# Antibody variants against an Oscillospiraceae sporulation protein

A tyrosine, the only one in the target sequence, sits on a strand in the site examined here, among hydrophobic, polar and charged neighbours. The target is a sporulation protein from Oscillospiraceae, possibly a single domain of it, and the binder is an antibody Fv with a heavy chain (HC) and a light chain (LC). All structures and outcomes reflect how a model pictures the interface, and none is a laboratory measurement.

Target sequence: MKEKQKETKRRSPFLSSLNAPCIELSGNRELLIEGSKGVLEYSTDSVRINTGGMIVNVSGRELNLRCISDSALIIDGFIMSLSFTV

Starting design: VH: QVQLQQPGAELVKPGASVKLSCKASGYTFTRSNIHWVKQRPGRGLEWIGRIDPKRGDTKYNEKFKSKATLTVDKPSSTAYMQLSSLTSEDSAVYYCARYMFYGFILENYWGQGTTLTVSS VL: QAVVTQESALTTSPGETVTLTCRSSTGAVADGYFVNWVQEKPDHLFTGLIGGMNNRIPGVPARFSGSLIGDKAALTITGAQTEDEAIYFCALLKGLVLVFGGGTKLTVL

Modelled complex:
């Protein structure tokens, strides 16, 4: 997981060839999104992220948003639902 | 256009309470948090707290927990901050501010501030 | 809670490039924070300049730019103008909590 960034597992070759975002959920407390294009909504109970081809919708409580790069975001908190709008 | 309207001035006596208003217009009031900020000359800006108008959820700077109470009135799209047990240390300009994202741009809109004078 | 430190005052001249910095006591400002810059002009007029991922807010003159320099955030004014004389605050947003720096008084002479 995060601690092993040097040799992280590669994304599927199919997803890489489509430039699709990579989404990693750790328990119900942390969501990593690679390939983000922008923040559509950020509140304590809702975070919505544009990834180009789809919107990642996160609902929960005490949600926190932080950037780890210009295309990678972390959402942490109590994640209650995760859905996608295409 | 987004606007946050605040009264220009309030004059109150020590020991009293005051309720400062921040009327929002030009956007959906419940879609973003309202932050409150204190400014005294030479002391910079101090964050007091914020309120989520949708559920009334609040977060306070510990320094202000016993001083400030944040509320909203959804029908009037107005945020309020009540300051209690006023002293001369509470004399300051108080701002409400709205922070929101458009894409990766974090925009912020500020009220013009209310100048509070606590004087006997 | 983080303490955010800025230069107290800087002086520049019209046409010069000046850089204001913003440091967090807890480490790199990009580590978990959204950095934003706000301009205060007389009579308590606050205008957002830079927000999010060092993005210029629409309507802000192109001479203002945000960046990261090591562990610090920077606001650069390329070709300063006399109307840029103001107080500039750095603010860090994390978990919908704001922490303000002490502000930098910029004099343009």
């Amino acid at each position: 997981m995060k601690e092993k960034q040097k040799e992280t597992k590669r994304r599927s070759p199919f997803l890489s060839s489509l430039n699709a975002p990579c989404i990693e959920l750790s328990g119900n407390r942390e969501l990593l999104i690679e390939g983000s294009k922008g923040v559509l909504e950020y509140s304590t109970d809702s975070v919505r992220i544009n990834t180009g081809g789809m919107i990642v919708n996160v609902s929960g409580r005490e949600l926190n948003l932080r950037c780890i790069s210009d295309s990678a975001l972390i959402i942490d908190g109590f994640i209650m639902s995760l859905s996608f709008t295409v | 256009q987004v606007q946050l309207q605040q009264p220009g001035a309030e004059l109150v006596k020590p020991g009293a309470s005051v309720k400062l208003s921040c009327k929002a217009s030009g956007y959906t009031f419940t879609r973003s948090n309202i932050h409150w900020v204190k400014q005294r000359p030479g002391r910079g800006l101090e964050w007091i707290g914020r309120i989520d108008p949708k559920r009334g959820d609040t977060k306070y700077n510990e320094k202000f927990k016993s001083k400030a109470t944040l509320t909203v009135d959804k029908p009037s799209s107005t945020a309020y901050m009540q300051l209690s047990s006023l002293t001369s240390e509470d004399s300051a300009v108080y701002y409400c501010a709205r922070y929101m994202f458009y894409g990766f741009i974090l925009e912020n809109y500020w009220g013009q501030g209310t100048t509070l004078t606590v004087s006997s | 809670q983080a303490v955010v430190t800025q230069e107290s005052a800087l002086t520049t001249s019209p046409g010069e490039t000046v850089t204001l910095t913003c440091r967090s006591s807890t480490g790199a400002v990009a580590d978990g924070y959204f950095v934003n810059w706000v301009q205060e002009k007389p009579d308590h007029l606050f205008t957002g300049l830079i927000g999010g991922m060092n993005n210029r807010i629409p309507g802000v003159p192109a001479r203002f730019s945000g960046s990261l320099i090591g562990d610090k955030a920077a606001l650069t004014i390329t070709g300063a103008q006399t109307e840029d004389e103001a107080i500039y605050f750095c603010a860090l947003l994390k978990g919908l909590v704001l922490v303000f720096g002490g502000g930098t008084k910029l004099t343009v002479l």

Numbering is sequential along each chain. At the start, HC F101 rests on target V39, HC G103 shares a backbone hydrogen bond with V39, and HC F104 lies against S36, K37 and L73. LC F34 covers target L65, R66 and C67, while LC M53 meets C67 and S69. The LC G95 backbone bonds to target N64, and LC L96 sits against Y42 and S43. Each round is compared with the working design, the best so far.

## 1. HC G103D and LC L96D

The predicted effect of HC G103D with LC L96D is negative. The model cannot place the variant reliably. One aspartate replaces the glycine bonded to target V39, and the other replaces the leucine against Y42 and S43. Either site may be poorly suited to a charge, but the pair cannot show which.

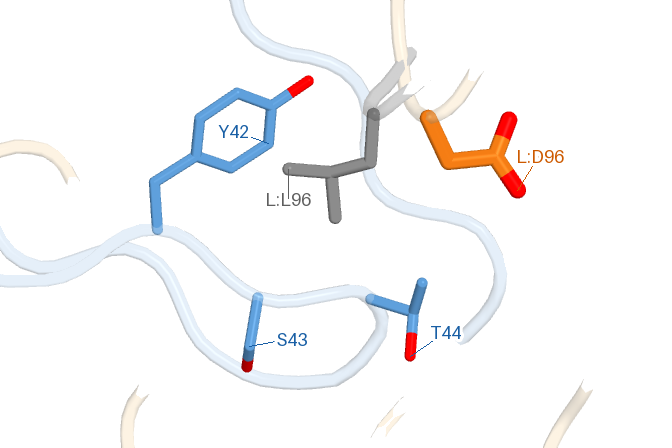
LC L96D overlaid on the earlier pose near target Y42, S43 and T44, with the old side chain gray, the new one orange and target residues blue. The close-ups each come from a single predicted structure, whose polar contacts are dashed; a bond that most other predictions lack is treated as absent in the text.

## 2. HC G103I

On its own, HC G103I is predicted to be severely damaging, and no dependable pose emerges. The glycine in CDR-H3 meets target V39 backbone to backbone. A branched side chain probably crowds this close approach or restricts the loop shape that allows it.

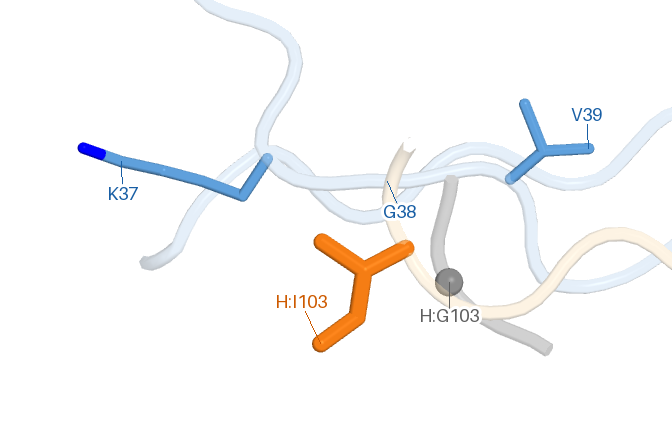
HC G103I beside target K37, G38 and V39.

## 3. HC F101Y and HC F104L

The combination of HC F101Y and HC F104L underperforms in silico, leaving the binder's placement uncertain. Tyrosine adds a hydroxyl to the ring on target V39, while leucine removes the flat ring against S36, K37 and L73. Both swaps are chemically modest, and their effects cannot be separated.

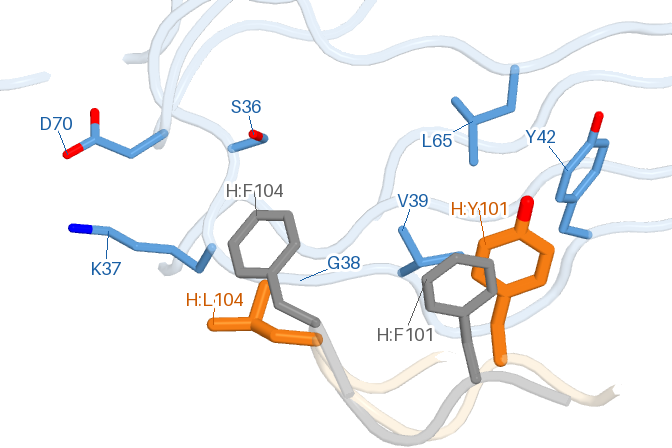
HC F104L and F101Y overlaid on the earlier pose, with target S36, K37, G38, V39, Y42, L65 and D70.

## 4. HC R50K

HC R50K is expected to help greatly and enters the working design. The arginine in CDR-H2 only grazes target T44, and the lysine has no persistent target contact. The gains appear in CDR-L1: the LC D31 backbone bonds to target R66, LC G32 pairs with the C67 backbone, and LC Y33 leans on R66. The benefit thus seems indirect, perhaps because a slimmer cation lets the loops settle differently.

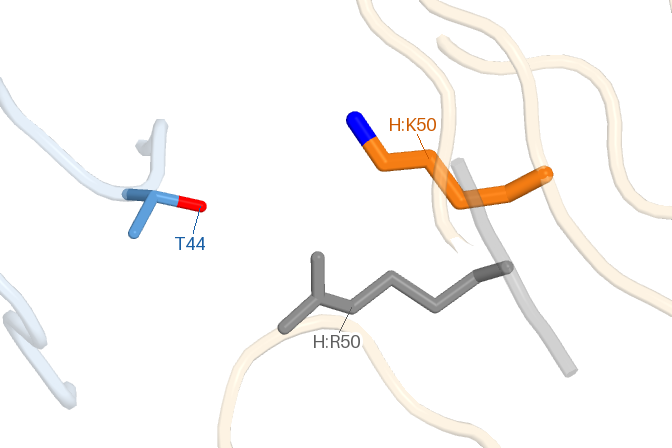
HC R50K near target T44.

## 5. LC M53T

LC M53T has a strongly negative predicted effect. Methionine now just brushes target C67, and the shorter threonine makes no lasting contact. The backbone bonds from LC D31 and G32 to target R66 and C67 disappear, and HC D57 approaches target D45, another acid. The long, flexible methionine may support the pose more than its light contact suggests.

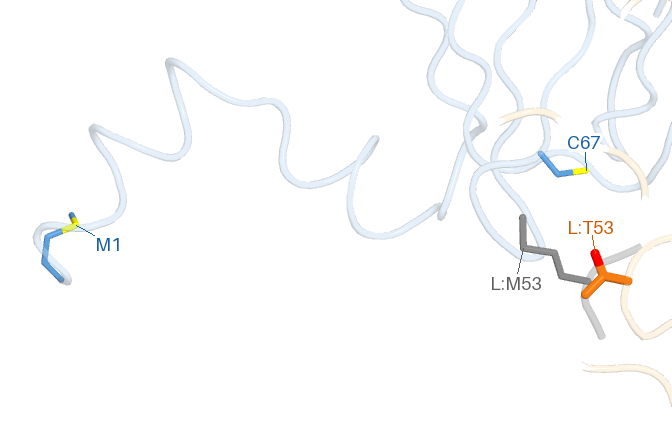
LC M53T with target M1 and C67.

## 6. HC F101R and LC M53E

Together, HC F101R and LC M53E are expected to hurt badly. The model finds no convincing arrangement for the complex. Charges replace both the ring on target V39 and L65 and the methionine near C67. Shielding either charge from water could be costly, though neither swap is isolated.

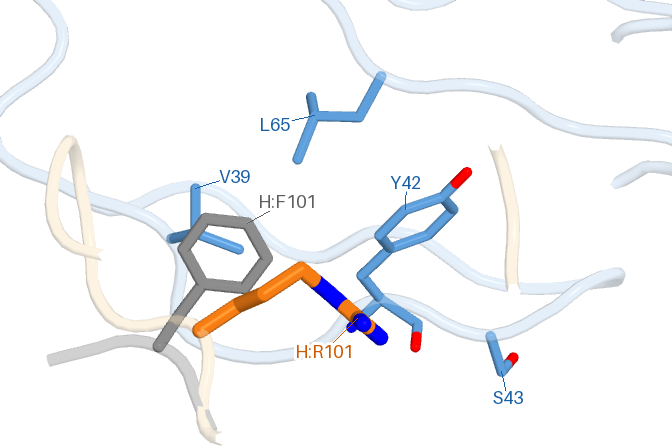
HC F101R overlaid on the earlier pose, with target V39, Y42, S43 and L65.

## 7. HC F101D

HC F101D underperforms by a wide margin in silico, and the pose is unresolved. Aspartate is short and charged, so it cannot cover target V39 and L65 as phenylalanine does. This single swap suggests that the patch needs a sizeable nonpolar partner, a reading compatible with the tyrosine and arginine variants.

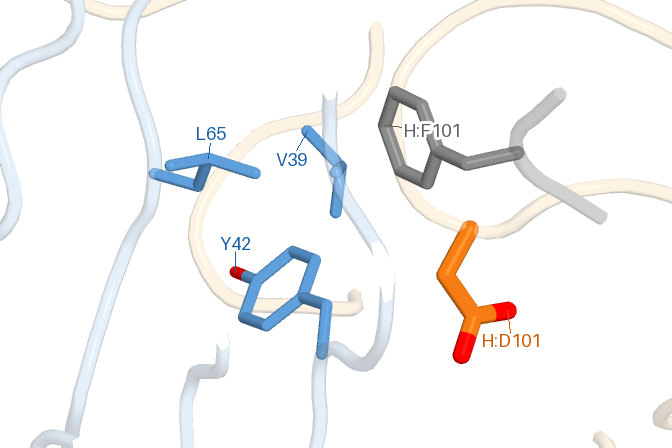
HC F101D overlaid on the earlier pose, with target V39, Y42 and L65.

## 8. LC G95N

The swap LC G95N is predicted to be highly damaging. Asparagine keeps the glycine's backbone bonds to target Y42 and N64 and adds contact with N64. However, neighbouring LC L96 loses target T44, and HC D57 moves close to target D45. The new side chain may displace CDR-L3, although these small shifts do not fully explain so large a drop.

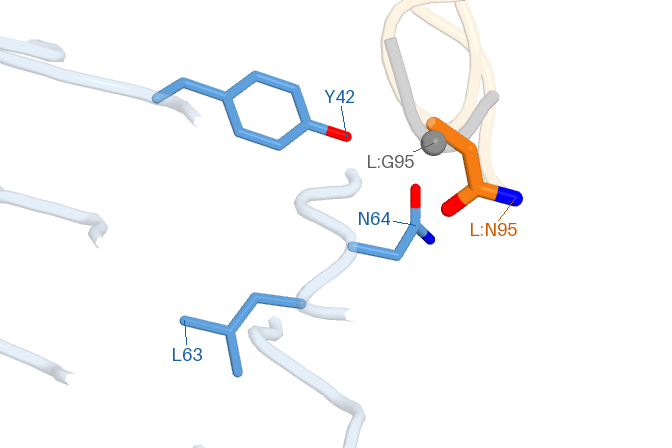
LC G95N beside target Y42, L63 and N64.

## 9. LC F34Q and LC G95T

LC F34Q combined with LC G95T outperforms the working design in silico, and both swaps are carried forward. Glutamine trades the ring's contact with target L65, R66 and C67 for a hydrogen bond to the C67 backbone. Threonine keeps the backbone bond to target N64 and nestles against that residue, but loses the bond to Y42.

In CDR-H2, HC K54 gains a salt bridge with target E41, and HC R55 and D57 both approach D45. The CDR-L1 contacts gained in round 4 are lost. The interface appears to rearrange broadly, and neither swap can be credited alone.

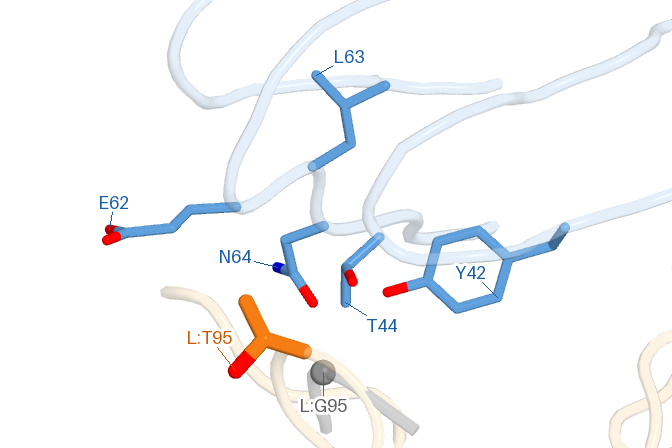
LC G95T with target Y42, T44, E62, L63 and N64.

## 10. HC F104I and LC T95M

For HC F104I with LC T95M, the predicted effect is sharply negative, with no trustworthy placement. The phenylalanine now spans target S36, K37, G38, C67, D70, S71 and L73, a surface that a branched aliphatic side chain may cover poorly. Methionine could also be too long for the space beside target N64.

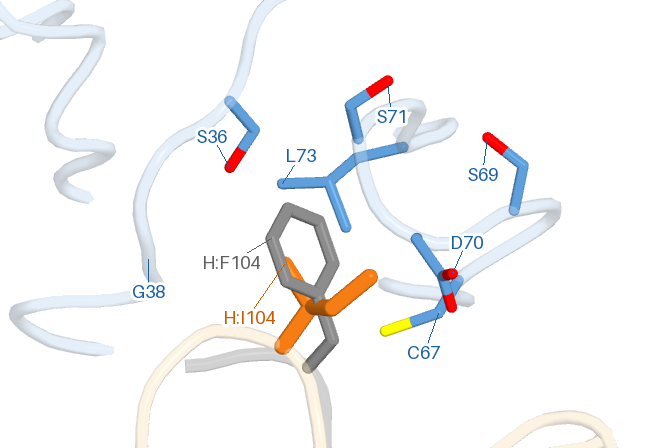
HC F104I with target S36, G38, C67, S69, D70, S71 and L73.

## 11. LC T95N

LC T95N is expected to hurt considerably. Threonine lies against target N64 and bonds to it through the backbone, whereas the asparagine variant has no settled pose. Asparagine has now fared poorly here in two backgrounds, suggesting that polarity is not enough and that compact shape matters.

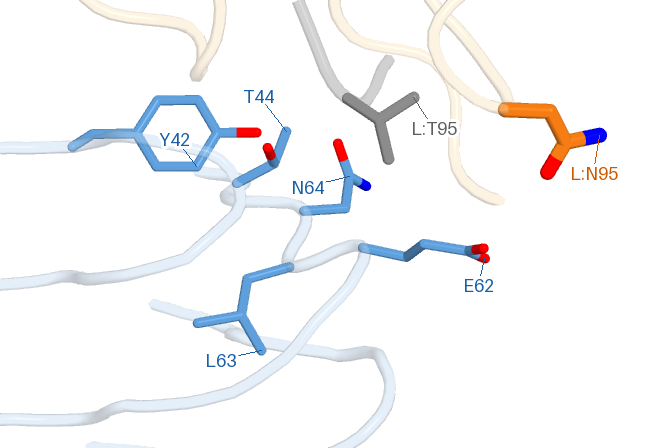
LC T95N overlaid on the earlier pose, with target Y42, T44, E62, L63 and N64.

## 12. HC R55P and HC G103Q

Pairing HC R55P with HC G103Q is predicted to be very damaging. Proline gives up the arginine's salt bridge with target D45. Glutamine loses the backbone bond to target V39 and only skims K37, G38 and V39, while LC L96 picks up S43. Either loss could matter, and the second agrees with the preference for glycine seen in round 2.

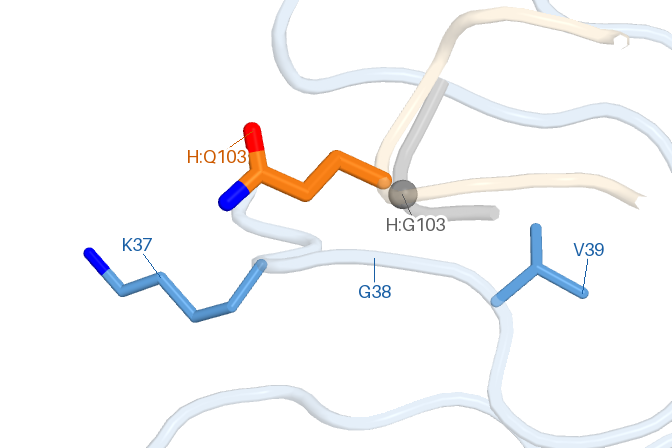
HC G103Q beside target K37, G38 and V39.

## 13. HC F104H

HC F104H is predicted to be advantageous and joins the working design. Histidine retains contact with target S36, K37, G38, C67 and D70, gives up S71 and L73, and adds hydrogen bonds to S36 and the D70 backbone. Elsewhere, LC L96 gains target S43 and HC R55 fits less closely against D45. This largely polar patch seems to suit a ring that combines a flat face with nitrogens able to hydrogen bond.

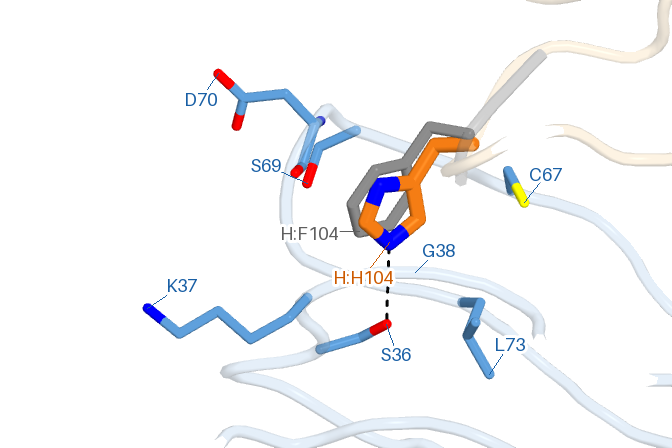
HC F104H with target S36, K37, G38, C67, S69, D70 and L73.

## 14. LC L96I

LC L96I falls far short in silico, underperforming the working design. Isoleucine touches the same target residues as leucine, Y42, S43 and T44, and HC D57 even moves away from target D45. The contacts do not explain the result. Branching nearer the backbone may subtly alter the fit of CDR-L3.

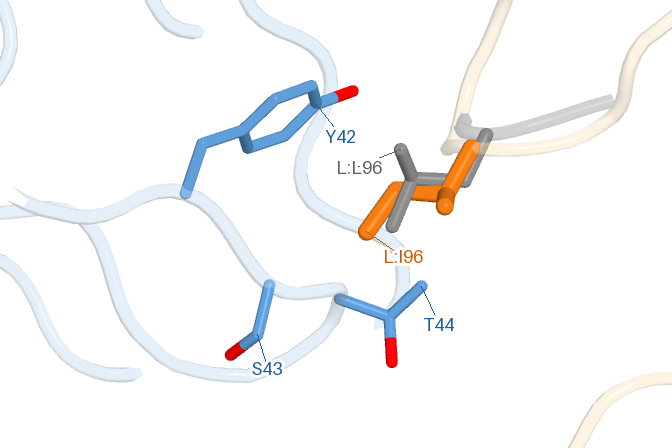
LC L96I against target Y42, S43 and T44.

## 15. LC G32P

The predicted effect of LC G32P is markedly negative, and the model cannot settle on a pose. At this stage the glycine's backbone bonds to target N64. Proline lacks an amide hydrogen and restricts backbone angles, either of which could disrupt that part of CDR-L1.

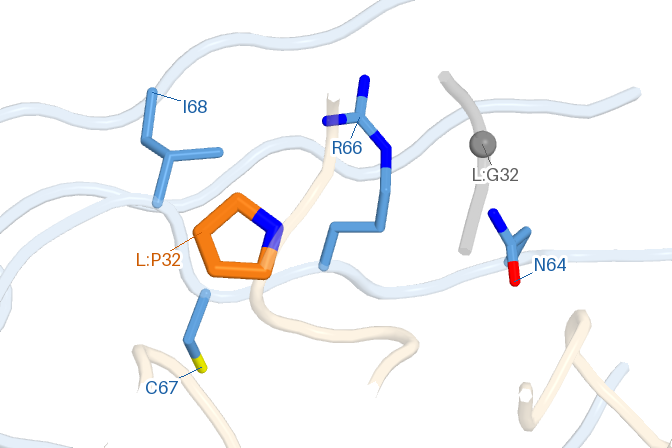
LC G32P overlaid on the earlier pose, with target N64, R66, C67 and I68.

## 16. HC D52N and HC D57R

HC D52N together with HC D57R is expected to hurt. Position 52 grazes target S43 before and after the swap. Arginine at 57 turns a like-charge approach to target D45 into a salt bridge, but the bridge between HC K59 and target E62 is lost. One ion pair seems to come at the expense of another, though the loss of the charge at 52 could also contribute.

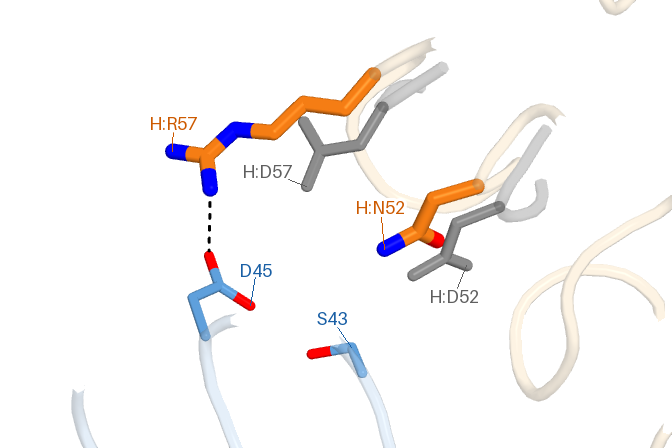
HC D57R and D52N near target S43 and D45.

## 17. HC N33E and HC H104F

HC N33E with HC H104F is predicted to do substantial damage, leaving no reliable pose. Glutamate puts a charge where asparagine lightly touches target Y42, and phenylalanine cannot make histidine's hydrogen bonds to S36 and D70. Because earlier designs hold a pose with phenylalanine, the glutamate probably contributes.

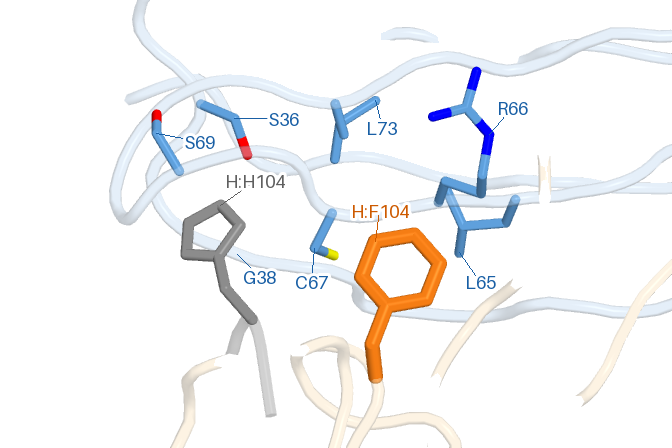
HC H104F overlaid on the earlier pose, with target S36, G38, L65, R66, C67, S69 and L73.

## The resulting design

The best design is the one from round 13, carrying HC R50K, HC F104H, LC F34Q and LC G95T. It far outperforms the start in silico, and its interface is modelled with confidence.

Final design: VH: QVQLQQPGAELVKPGASVKLSCKASGYTFTRSNIHWVKQRPGRGLEWIGKIDPKRGDTKYNEKFKSKATLTVDKPSSTAYMQLSSLTSEDSAVYYCARYMFYGHILENYWGQGTTLTVSS VL: QAVVTQESALTTSPGETVTLTCRSSTGAVADGYQVNWVQEKPDHLFTGLIGGMNNRIPGVPARFSGSLIGDKAALTITGAQTEDEAIYFCALLKTLVLVFGGGTKLTVL

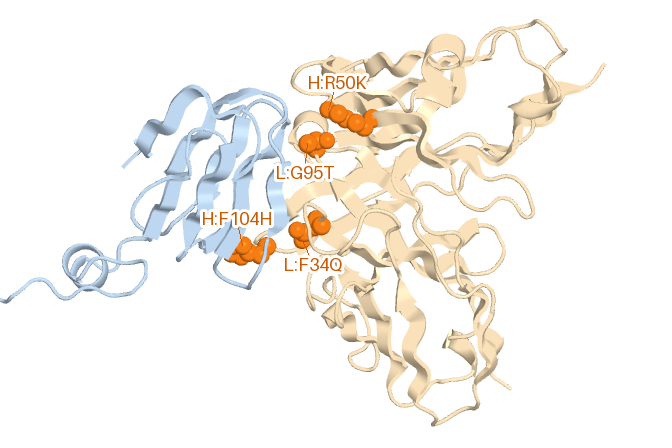
The whole final complex, with the target pale blue, the binder pale orange and side chains that differ from the start as orange spheres.

## What the predictions favor

In CDR-H3, the predictions favor phenylalanine at HC 101 over target V39, Y42, L65 and C67, and glycine at HC 103 for the backbone bond to V39. At HC 104 they prefer histidine, a polar ring that reaches target S36 and D70. In CDR-H2, lysine is preferred to arginine at HC 50, apparently indirectly, and HC K59 pairs with target E62.

The light chain holds the target stretch from N64 to I68, mainly through hydrogen bonds. The LC A30 backbone meets R66, the backbones of LC G32 and T95 meet N64, and LC Q34 bonds to the C67 backbone. Glutamine at 34 and compact threonine at 95 are supported only as a pair. Nonpolar contact comes from methionine at LC 53 on target I68 and leucine at LC 96 on Y42, S43 and T44.

Single swaps argue against aspartate at HC 101, bulk at HC 103, proline at LC 32, threonine at LC 53, asparagine at LC 95 and even isoleucine at LC 96. A new salt bridge to target D45 is no guarantee of improvement, especially if the one to E62 is lost. Overall, the modelled site favors close backbone approaches, nonpolar cover around V39 and Y42, and hydrogen-bonding side chains where the target offers polar partners.